Side-chain swaps in a nanobody against a Cetobacterium nucleotidyltransferase domain-containing protein

The binder covers a mostly helical surface of its target, a nucleotidyltransferase domain-containing protein from Cetobacterium, where nonpolar side chains lie among charged and polar ones. Every structure and binding outcome described here is computed rather than measured.

Target: MLTREELLKSLKDNKEKLEMLGAFKIGIFGSYAKGTATEDSDIDILLELNPEGDIYGNYCNVKYFLEELYNKKVDLLTTSHFRRNYKTELAKKHNEIIQKKIMASVIYI

Starting nanobody: QVQLQESGGGLVQPGGSLRLSCAASGLTLELYTMGWFRQAPGKEREFVAMIKSLTGKTDYADSVKGRFTISRDNGKNTVYLQMDSLKPEDTAVYYCAASRYYYRYPLRPGNVDSWGQGTQVTVSS

Backbone model:
Amino acid sequence: MLTREELLKSLKDNKEKLEMLGAFKIGIFGSYAKGTATEDSDIDILLELNPEGDIYGNYCNVKYFLEELYNKKVDLLTTSHFRRNYKTELAKKHNEIIQKKIMASVIYI
Amino acid sequence: QVQLQESGGGLVQPGGSLRLSCAASGLTLELYTMGWFRQAPGKEREFVAMIKSLTGKTDYADSVKGRFTISRDNGKNTVYLQMDSLKPEDTAVYYCAASRYYYRYPLRPGNVDSWGQGTQVTVSS
Repeated sequence: MLTREELLKSLKDNKEKLEMLGAFKIGIFGSYAKGTATEDSDIDILLELNPEGDIYGNYCNVKYFLEELYNKKVDLLTTSHFRRNYKTELAKKHNEIIQKKIMASVIYI
Repeated sequence: QVQLQESGGGLVQPGGSLRLSCAASGLTLELYTMGWFRQAPGKEREFVAMIKSLTGKTDYADSVKGRFTISRDNGKNTVYLQMDSLKPEDTAVYYCAASRYYYRYPLRPGNVDSWGQGTQVTVSS
């Protein structure tokens, strides 16, 4: 089974490749970051993409590269998600709570 | 700037072999899907072979499976196409292709970012 430490080492070993695919910054969160992942756990990735160039293509490249590398579903959350303009104060507050939770557990490589 | 330079084409008899080379500059092979296409006179450019340079995973058109082998040398930044058991229907201009999209799907002309200028392969008695 893939461990937190193995995942972090592998991401660090591939950091230059990920940067060439358009990643400015990459970290893990969720069960892998907390050390509670099981064999059925998806890999949760926080990704900051280079805003210059083909953002959608770069998102797809990073996602498919990581899924092929680990043979597991990868859930990519981009940091642009936190910068959305929300129409209600409830939606805005919900986003802030989610962002705070993720940032408290994220481990950057 | 990405540049792809093919070489190794020529005239060969049926059953013969050729090895095409594609030297790349302005890219790092590991981050690309590299491939070969070919275009016979009066026909559309068609897929021949591809390699996902990071993993070495390959795919081939049905018409060339078992006869052609794509490979790469990351140290020389070069992709090769070994063509064995050549047939007259393999006659075409062969193009090297590079795509920065890392997908499971075969290369298609619409997702190729850079093309070489082509090298002629002619198979005739």

Numbering is sequential along each chain and follows no antibody scheme. At the start, binder Leu31 in CDR1 rests on target Met20. In CDR2, Lys52 forms a salt bridge with target Glu68, and Leu54 lies against target Lys17 and Phe65. In CDR3, Arg100 pairs with target Asp54, while Tyr101, Tyr102 and Tyr103 cover the target helix from Gly57 to Phe65. Each mutant is made from the running best and compared with it, and all swaps are in the binder.

1. Applied to the starting design, L31F/L54F is predicted to disfavor binding. The leucines contact target Met20, Lys17 and Phe65, and the mutant cannot be placed reliably on the target. Rigid aromatic rings may be too bulky here, though neither swap is tested alone.

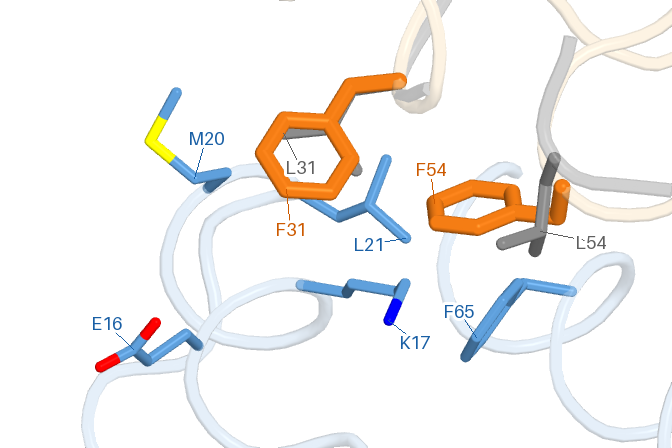
L31F/L54F laid onto the earlier pose near target Lys17, Met20 and Phe65, with old side chains gray, new ones orange and target residues blue. Throughout, dashed lines are the polar contacts of just the one model drawn; the text follows the consensus of the predictions, so the two can differ.

2. L54P leaves the nanobody a weaker predicted binder. The CDR2 leucine lies against target Lys17 and Phe65, whereas the proline mutant has no dependable binding mode. Proline shortens the side chain and restricts the backbone, which this version of the interface may not accommodate.

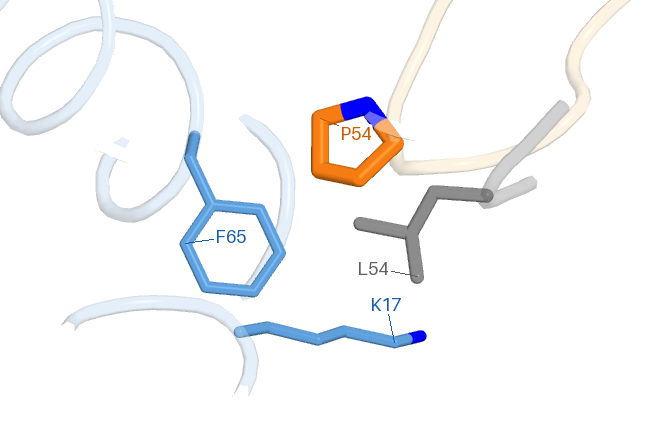
L54P beside target Lys17 and Phe65.

3. L31F/Y103R rates as a loser for predicted binding, and its placement is uncertain. It enlarges the CDR1 side chain on target Met20 and puts a charge where the CDR3 ring covers target Cys60 and Tyr64. Either could be responsible, and the starting design stays the running best.

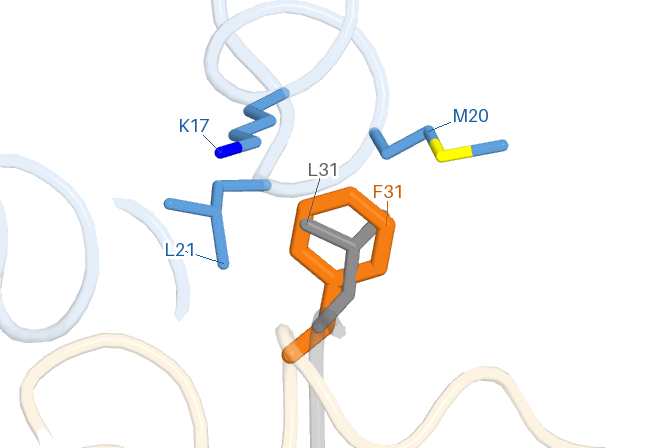
L31F beside target Lys17, Met20 and Leu21.

4. If we introduce L31V/Y102L, we see tighter predicted binding. Binder Val31 touches target Lys17 and Leu21 as well as Met20. Binder Leu102 keeps the tyrosine's contacts with target Asn61, Tyr64 and Phe65, including the backbone hydrogen bond to Asn61, and adds Leu21. Binder Glu30 gains a salt bridge with target Lys17, while binder Lys52 loses its bridge to target Glu68. The smaller side chains may together seat the loops more closely, and both are carried forward.

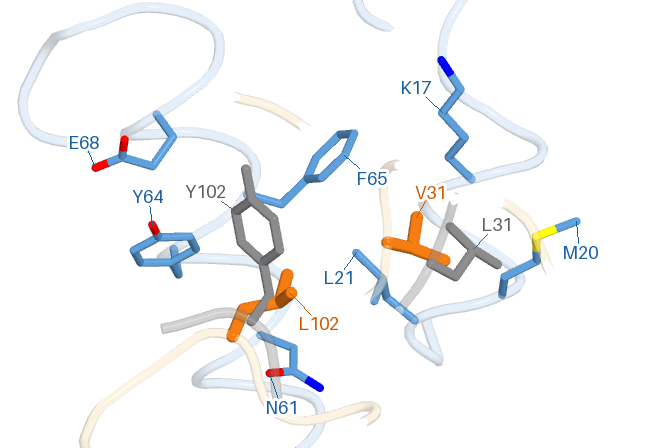
L31V/Y102L among target Lys17, Met20, Leu21, Asn61, Tyr64 and Phe65.

5. Due to T55L/K57R, the modelled interaction is reinforced. Both CDR2 positions face target Glu68: Arg57 preserves the lysine's salt bridge, and Leu55 adds a backbone hydrogen bond to the threonine's contact. Binder Ser53 and the Leu54 backbone also form hydrogen bonds to Glu68, although binder Leu102 loses touch with target Leu21 and Phe65. The richer network around the glutamate plausibly explains the gain, and the pair joins the running best.

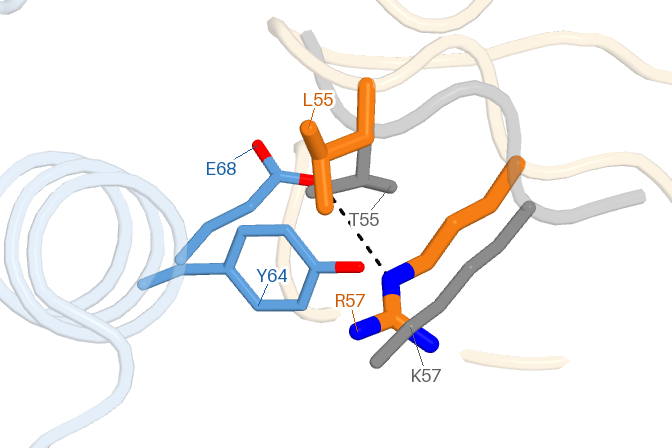
T55L/K57R beside target Tyr64 and Glu68.

6. With L55Y/L102P, the binder is predicted to grip the target far worse, and no reliable complex emerges. Proline has no amide hydrogen and may disrupt the backbone bond from binder position 102 to target Asn61. The larger tyrosine may also crowd target Glu68.

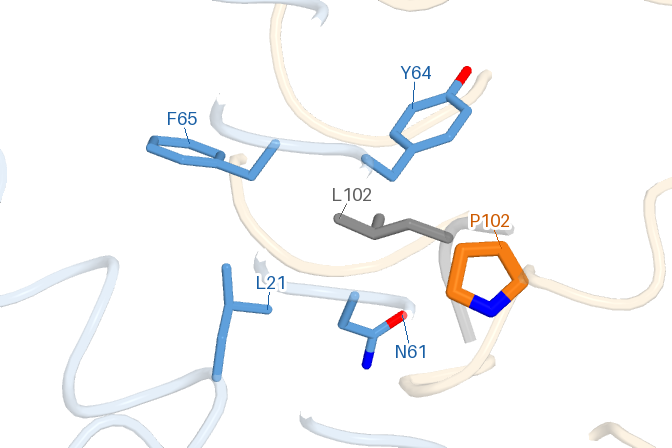
L102P laid onto the earlier pose near target Leu21, Asn61, Tyr64 and Phe65.

7. Applied to the running best, S53W/L102I strongly disfavors predicted binding and leaves the pose unresolved. Tryptophan replaces a small CDR2 serine that touches target Tyr64 and hydrogen-bonds to Glu68. Isoleucine branches next to the CDR3 backbone that binds target Asn61. Crowding is plausible at either site.

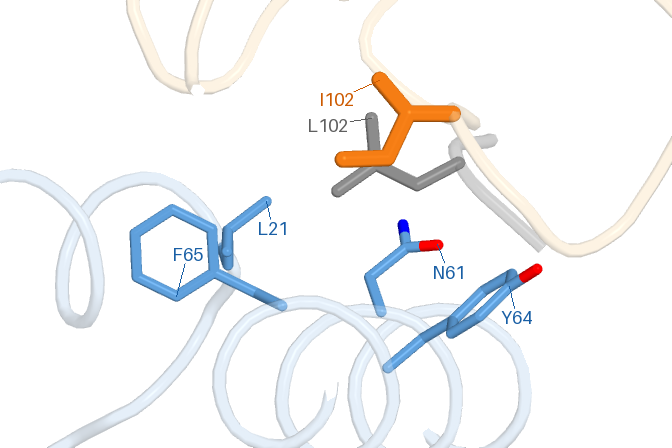
L102I beside target Leu21, Asn61, Tyr64 and Phe65.

8. L54P leaves the running best a stronger predicted binder and is carried forward. Proline keeps the leucine's contacts with target Phe65 and Leu69 and rests on Glu68 in place of a backbone hydrogen bond. Binder Ser53 loses its contacts, but binder Leu102 regains target Leu21 and Phe65. The same swap is unfavorable in mutant 2, so its value depends on the intervening swaps, which may position CDR2 to suit a compact ring.

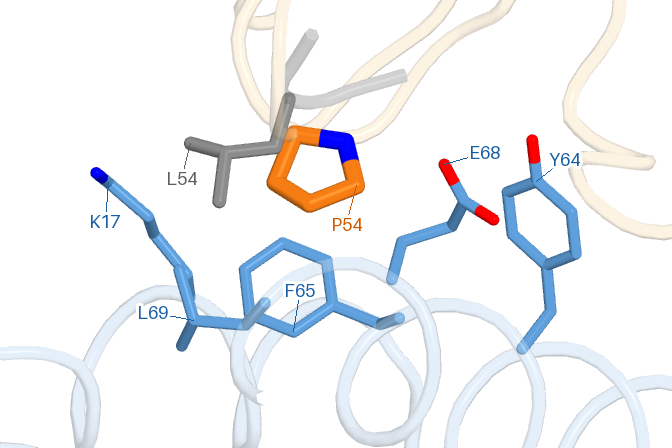
L54P beside target Phe65, Glu68 and Leu69.

9. E30N/Y103L rates as a heavy loser for predicted binding, with no trustworthy placement. Asparagine removes the CDR1 charge that pairs with target Lys17. Leucine replaces the broad CDR3 ring spanning target Gly57, Cys60, Asn61 and Tyr64. Either loss could account for the result.

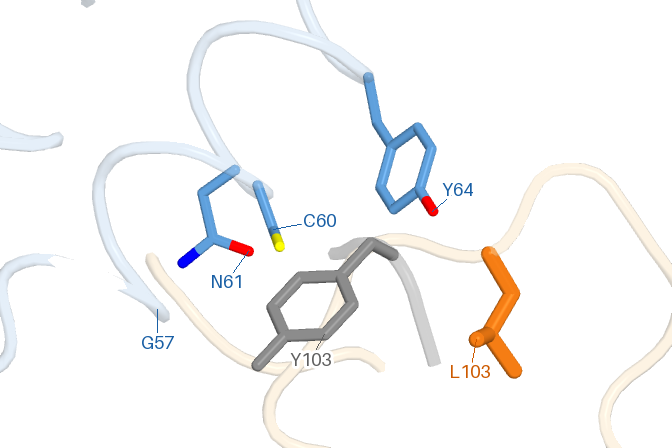
Y103L beside target Gly57, Cys60, Asn61 and Tyr64.

10. If we introduce K52R/P106G, predicted binding holds about steady. In CDR2, Arg52 settles against target Tyr64, which the lysine only grazes, while CDR3 position 106 has no lasting contact with either residue. The added contact brings no evident benefit, and neither swap is kept.

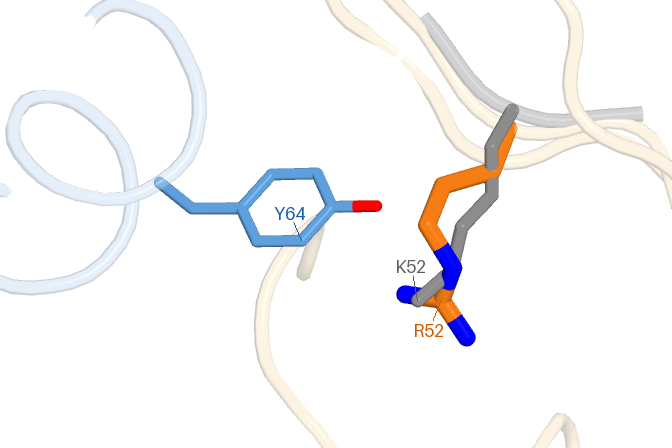
K52R beside target Tyr64.

11. Due to P54S, the modelled interaction is severely undermined. Proline fits against target Phe65, Glu68 and Leu69, whereas serine merely brushes Lys17 and Phe65. Binder Leu102 also loses Phe65. This single swap suggests that a small side chain is not enough here, and that the patch needs nonpolar cover, perhaps helped by a stiffer loop.

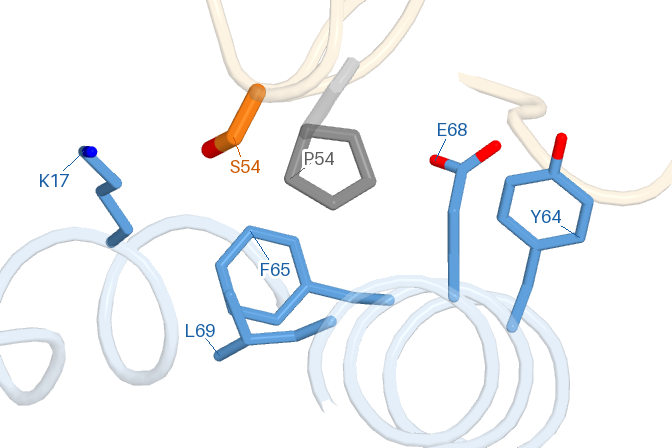
P54S near target Lys17, Phe65, Glu68 and Leu69.

12. With V31A/Y101R, the binder is expected to grip the target far worse. In CDR1, alanine keeps target Leu21 but loses Lys17 and Met20. In CDR3, tyrosine and arginine both make only marginal contact at position 101, and neighboring Tyr103 loses target Gly57. Alanine is probably too small, though the arginine may contribute.

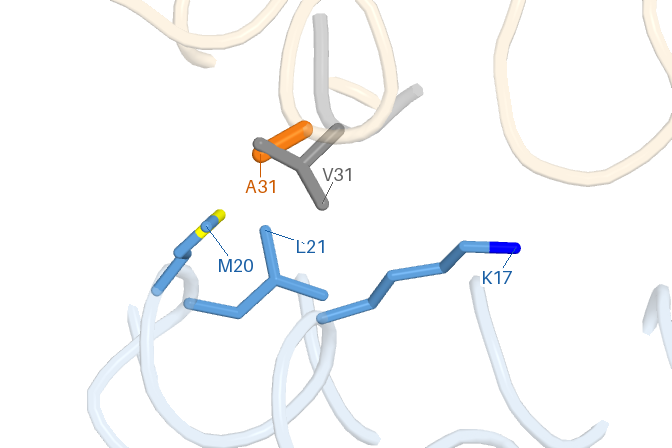
V31A beside target Lys17, Met20 and Leu21.

13. Applied to the running best, E30L/L102Y strongly disfavors predicted binding, and the complex becomes uncertain. Leucine at binder position 30 cannot form the salt bridge with target Lys17. Tyrosine at 102 is accommodated in the starting design, but may no longer fit against target Leu21 and Phe65. The two effects cannot be separated.

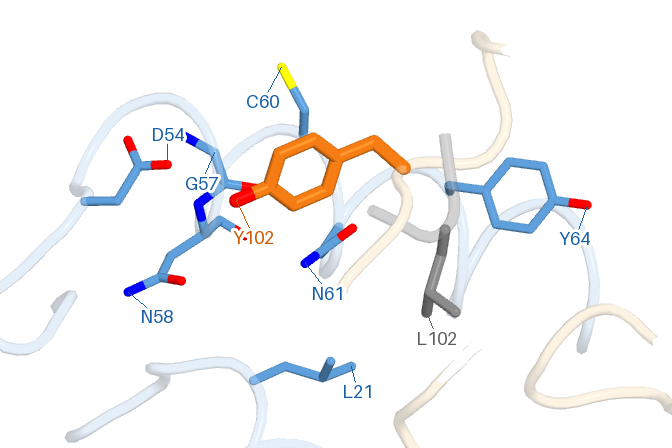
L102Y laid onto the earlier pose near target Leu21, Asn61 and Tyr64.

14. R100E/Y101R leaves the nanobody a much weaker predicted binder, without a dependable pose. Binder Arg100 pairs with target Asp54 and bonds to Asn61 through its backbone. Glutamate would bring like charges together, and an arginine one position along apparently does not compensate.

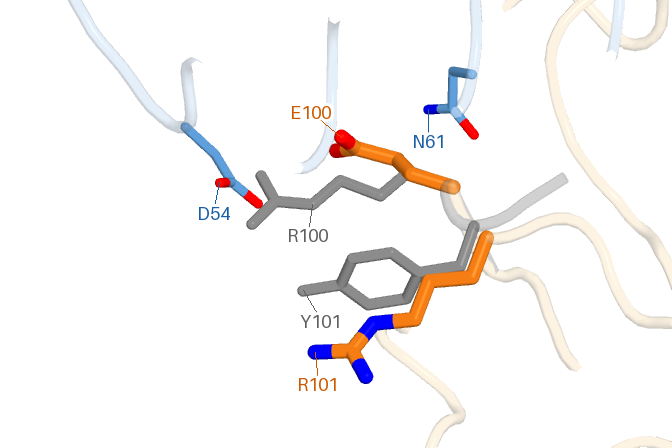
R100E/Y101R laid onto the earlier pose near target Asp54 and Asn61.

15. R108P rates as a loser for predicted binding. Neither residue at this CDR3 position makes lasting contact with the target, so the contacts do not explain the result. Proline may alter the shape of the loop.

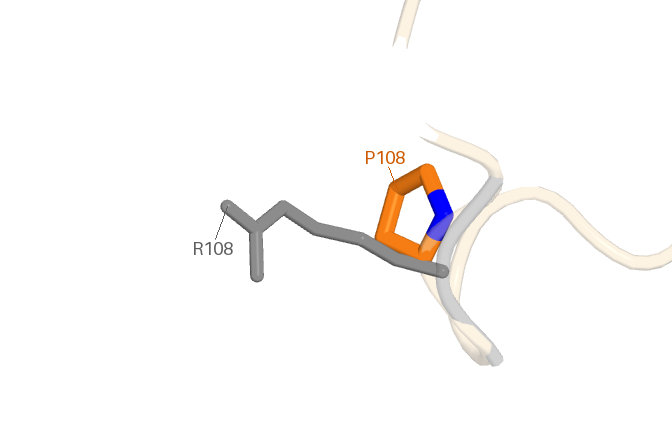
R108P, with no target residue close enough to be drawn.

16. If we introduce L29I, we see essentially steady predicted binding. Neither leucine nor isoleucine at this CDR1 position engages the target consistently, which fits a neutral exchange between similar side chains. The running best retains leucine.

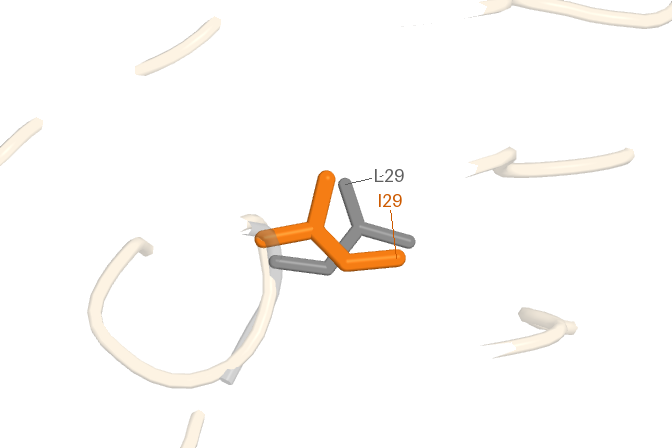
L29I, with no target residue near enough to be shown.

17. Due to L55G/R57E, the modelled interaction is greatly undermined, and the binder has no reliable placement. Glycine removes a CDR2 side chain resting on target Glu68 and loosens the backbone. Glutamate replaces the arginine's salt bridge to Glu68 with likely repulsion. Both could contribute.

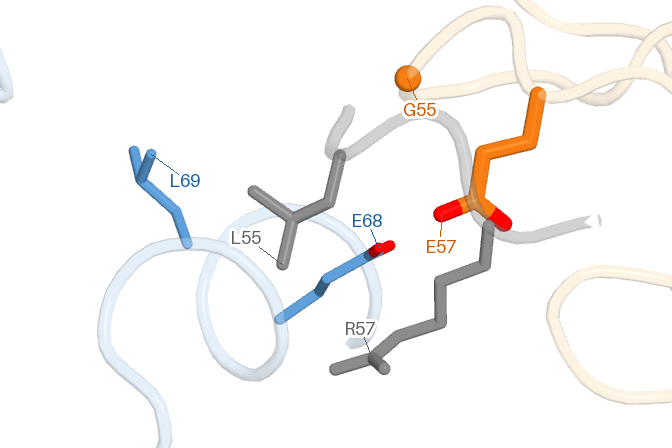
L55G/R57E beside target Glu68 and Leu69.

18. With V31E/R57H, the binder is predicted to grip the target far worse, again with an unresolved pose. Glutamate puts a charge where binder Val31 meets target Met20, Leu21 and Lys17. Histidine, shorter than arginine and mostly uncharged, is unlikely to preserve the salt bridge with target Glu68.

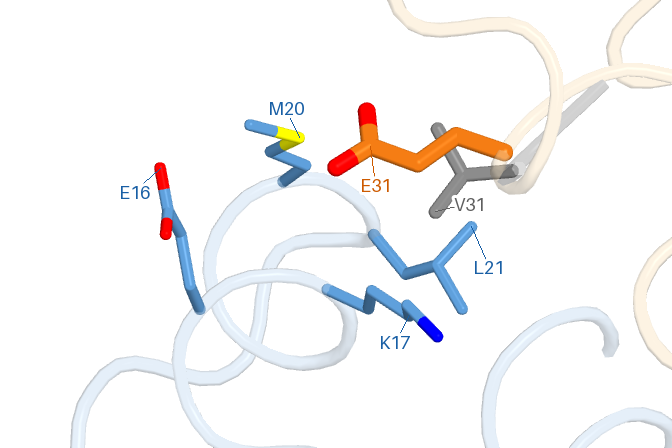
V31E laid onto the earlier pose near target Glu16, Lys17, Met20 and Leu21.

The overall best is mutant 8, which carries L31V/L54P/T55L/K57R/Y102L. Its interface is modelled with confidence, and it is predicted to bind far better than the starting design.

Final nanobody: QVQLQESGGGLVQPGGSLRLSCAASGLTLEVYTMGWFRQAPGKEREFVAMIKSPLGRTDYADSVKGRFTISRDNGKNTVYLQMDSLKPEDTAVYYCAASRYLYRYPLRPGNVDSWGQGTQVTVSS

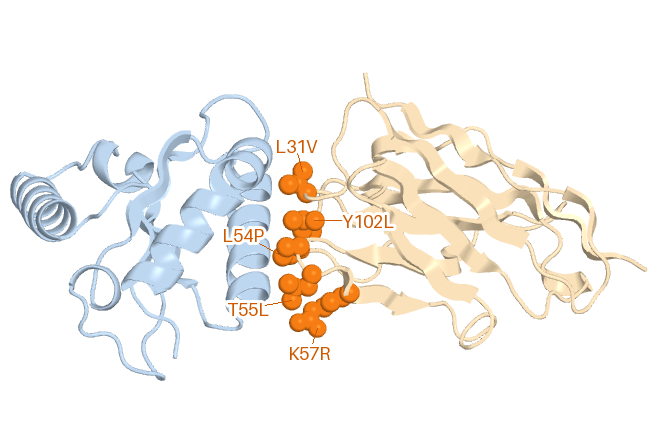
The whole final complex, with the target pale blue, the binder pale orange and the side chains that differ from the start as orange spheres.

The predictions favor compact nonpolar side chains over the target's Met20, Leu21, Phe65 and Leu69. These are valine at binder position 31, leucine at 102 and, once the other swaps are present, proline at 54. They also favor retaining binder Tyr103 across the target helix from Gly57 to Tyr64, along with the backbone hydrogen bonds from binder positions 100 and 102 to target Asn61. Around this core, the favored charges are complementary: binder Glu30 for target Lys17, binder Arg100 for target Asp54, and binder Arg57, with Leu55 alongside, for target Glu68.

The predictions disfavor serine at binder position 54 and proline at 108. Evidence from paired swaps, which is less specific, also argues against removing or reversing the paired charges, against a bulky, very small or charged residue at 31, against large rings at 53 to 55, and against proline or isoleucine at 102.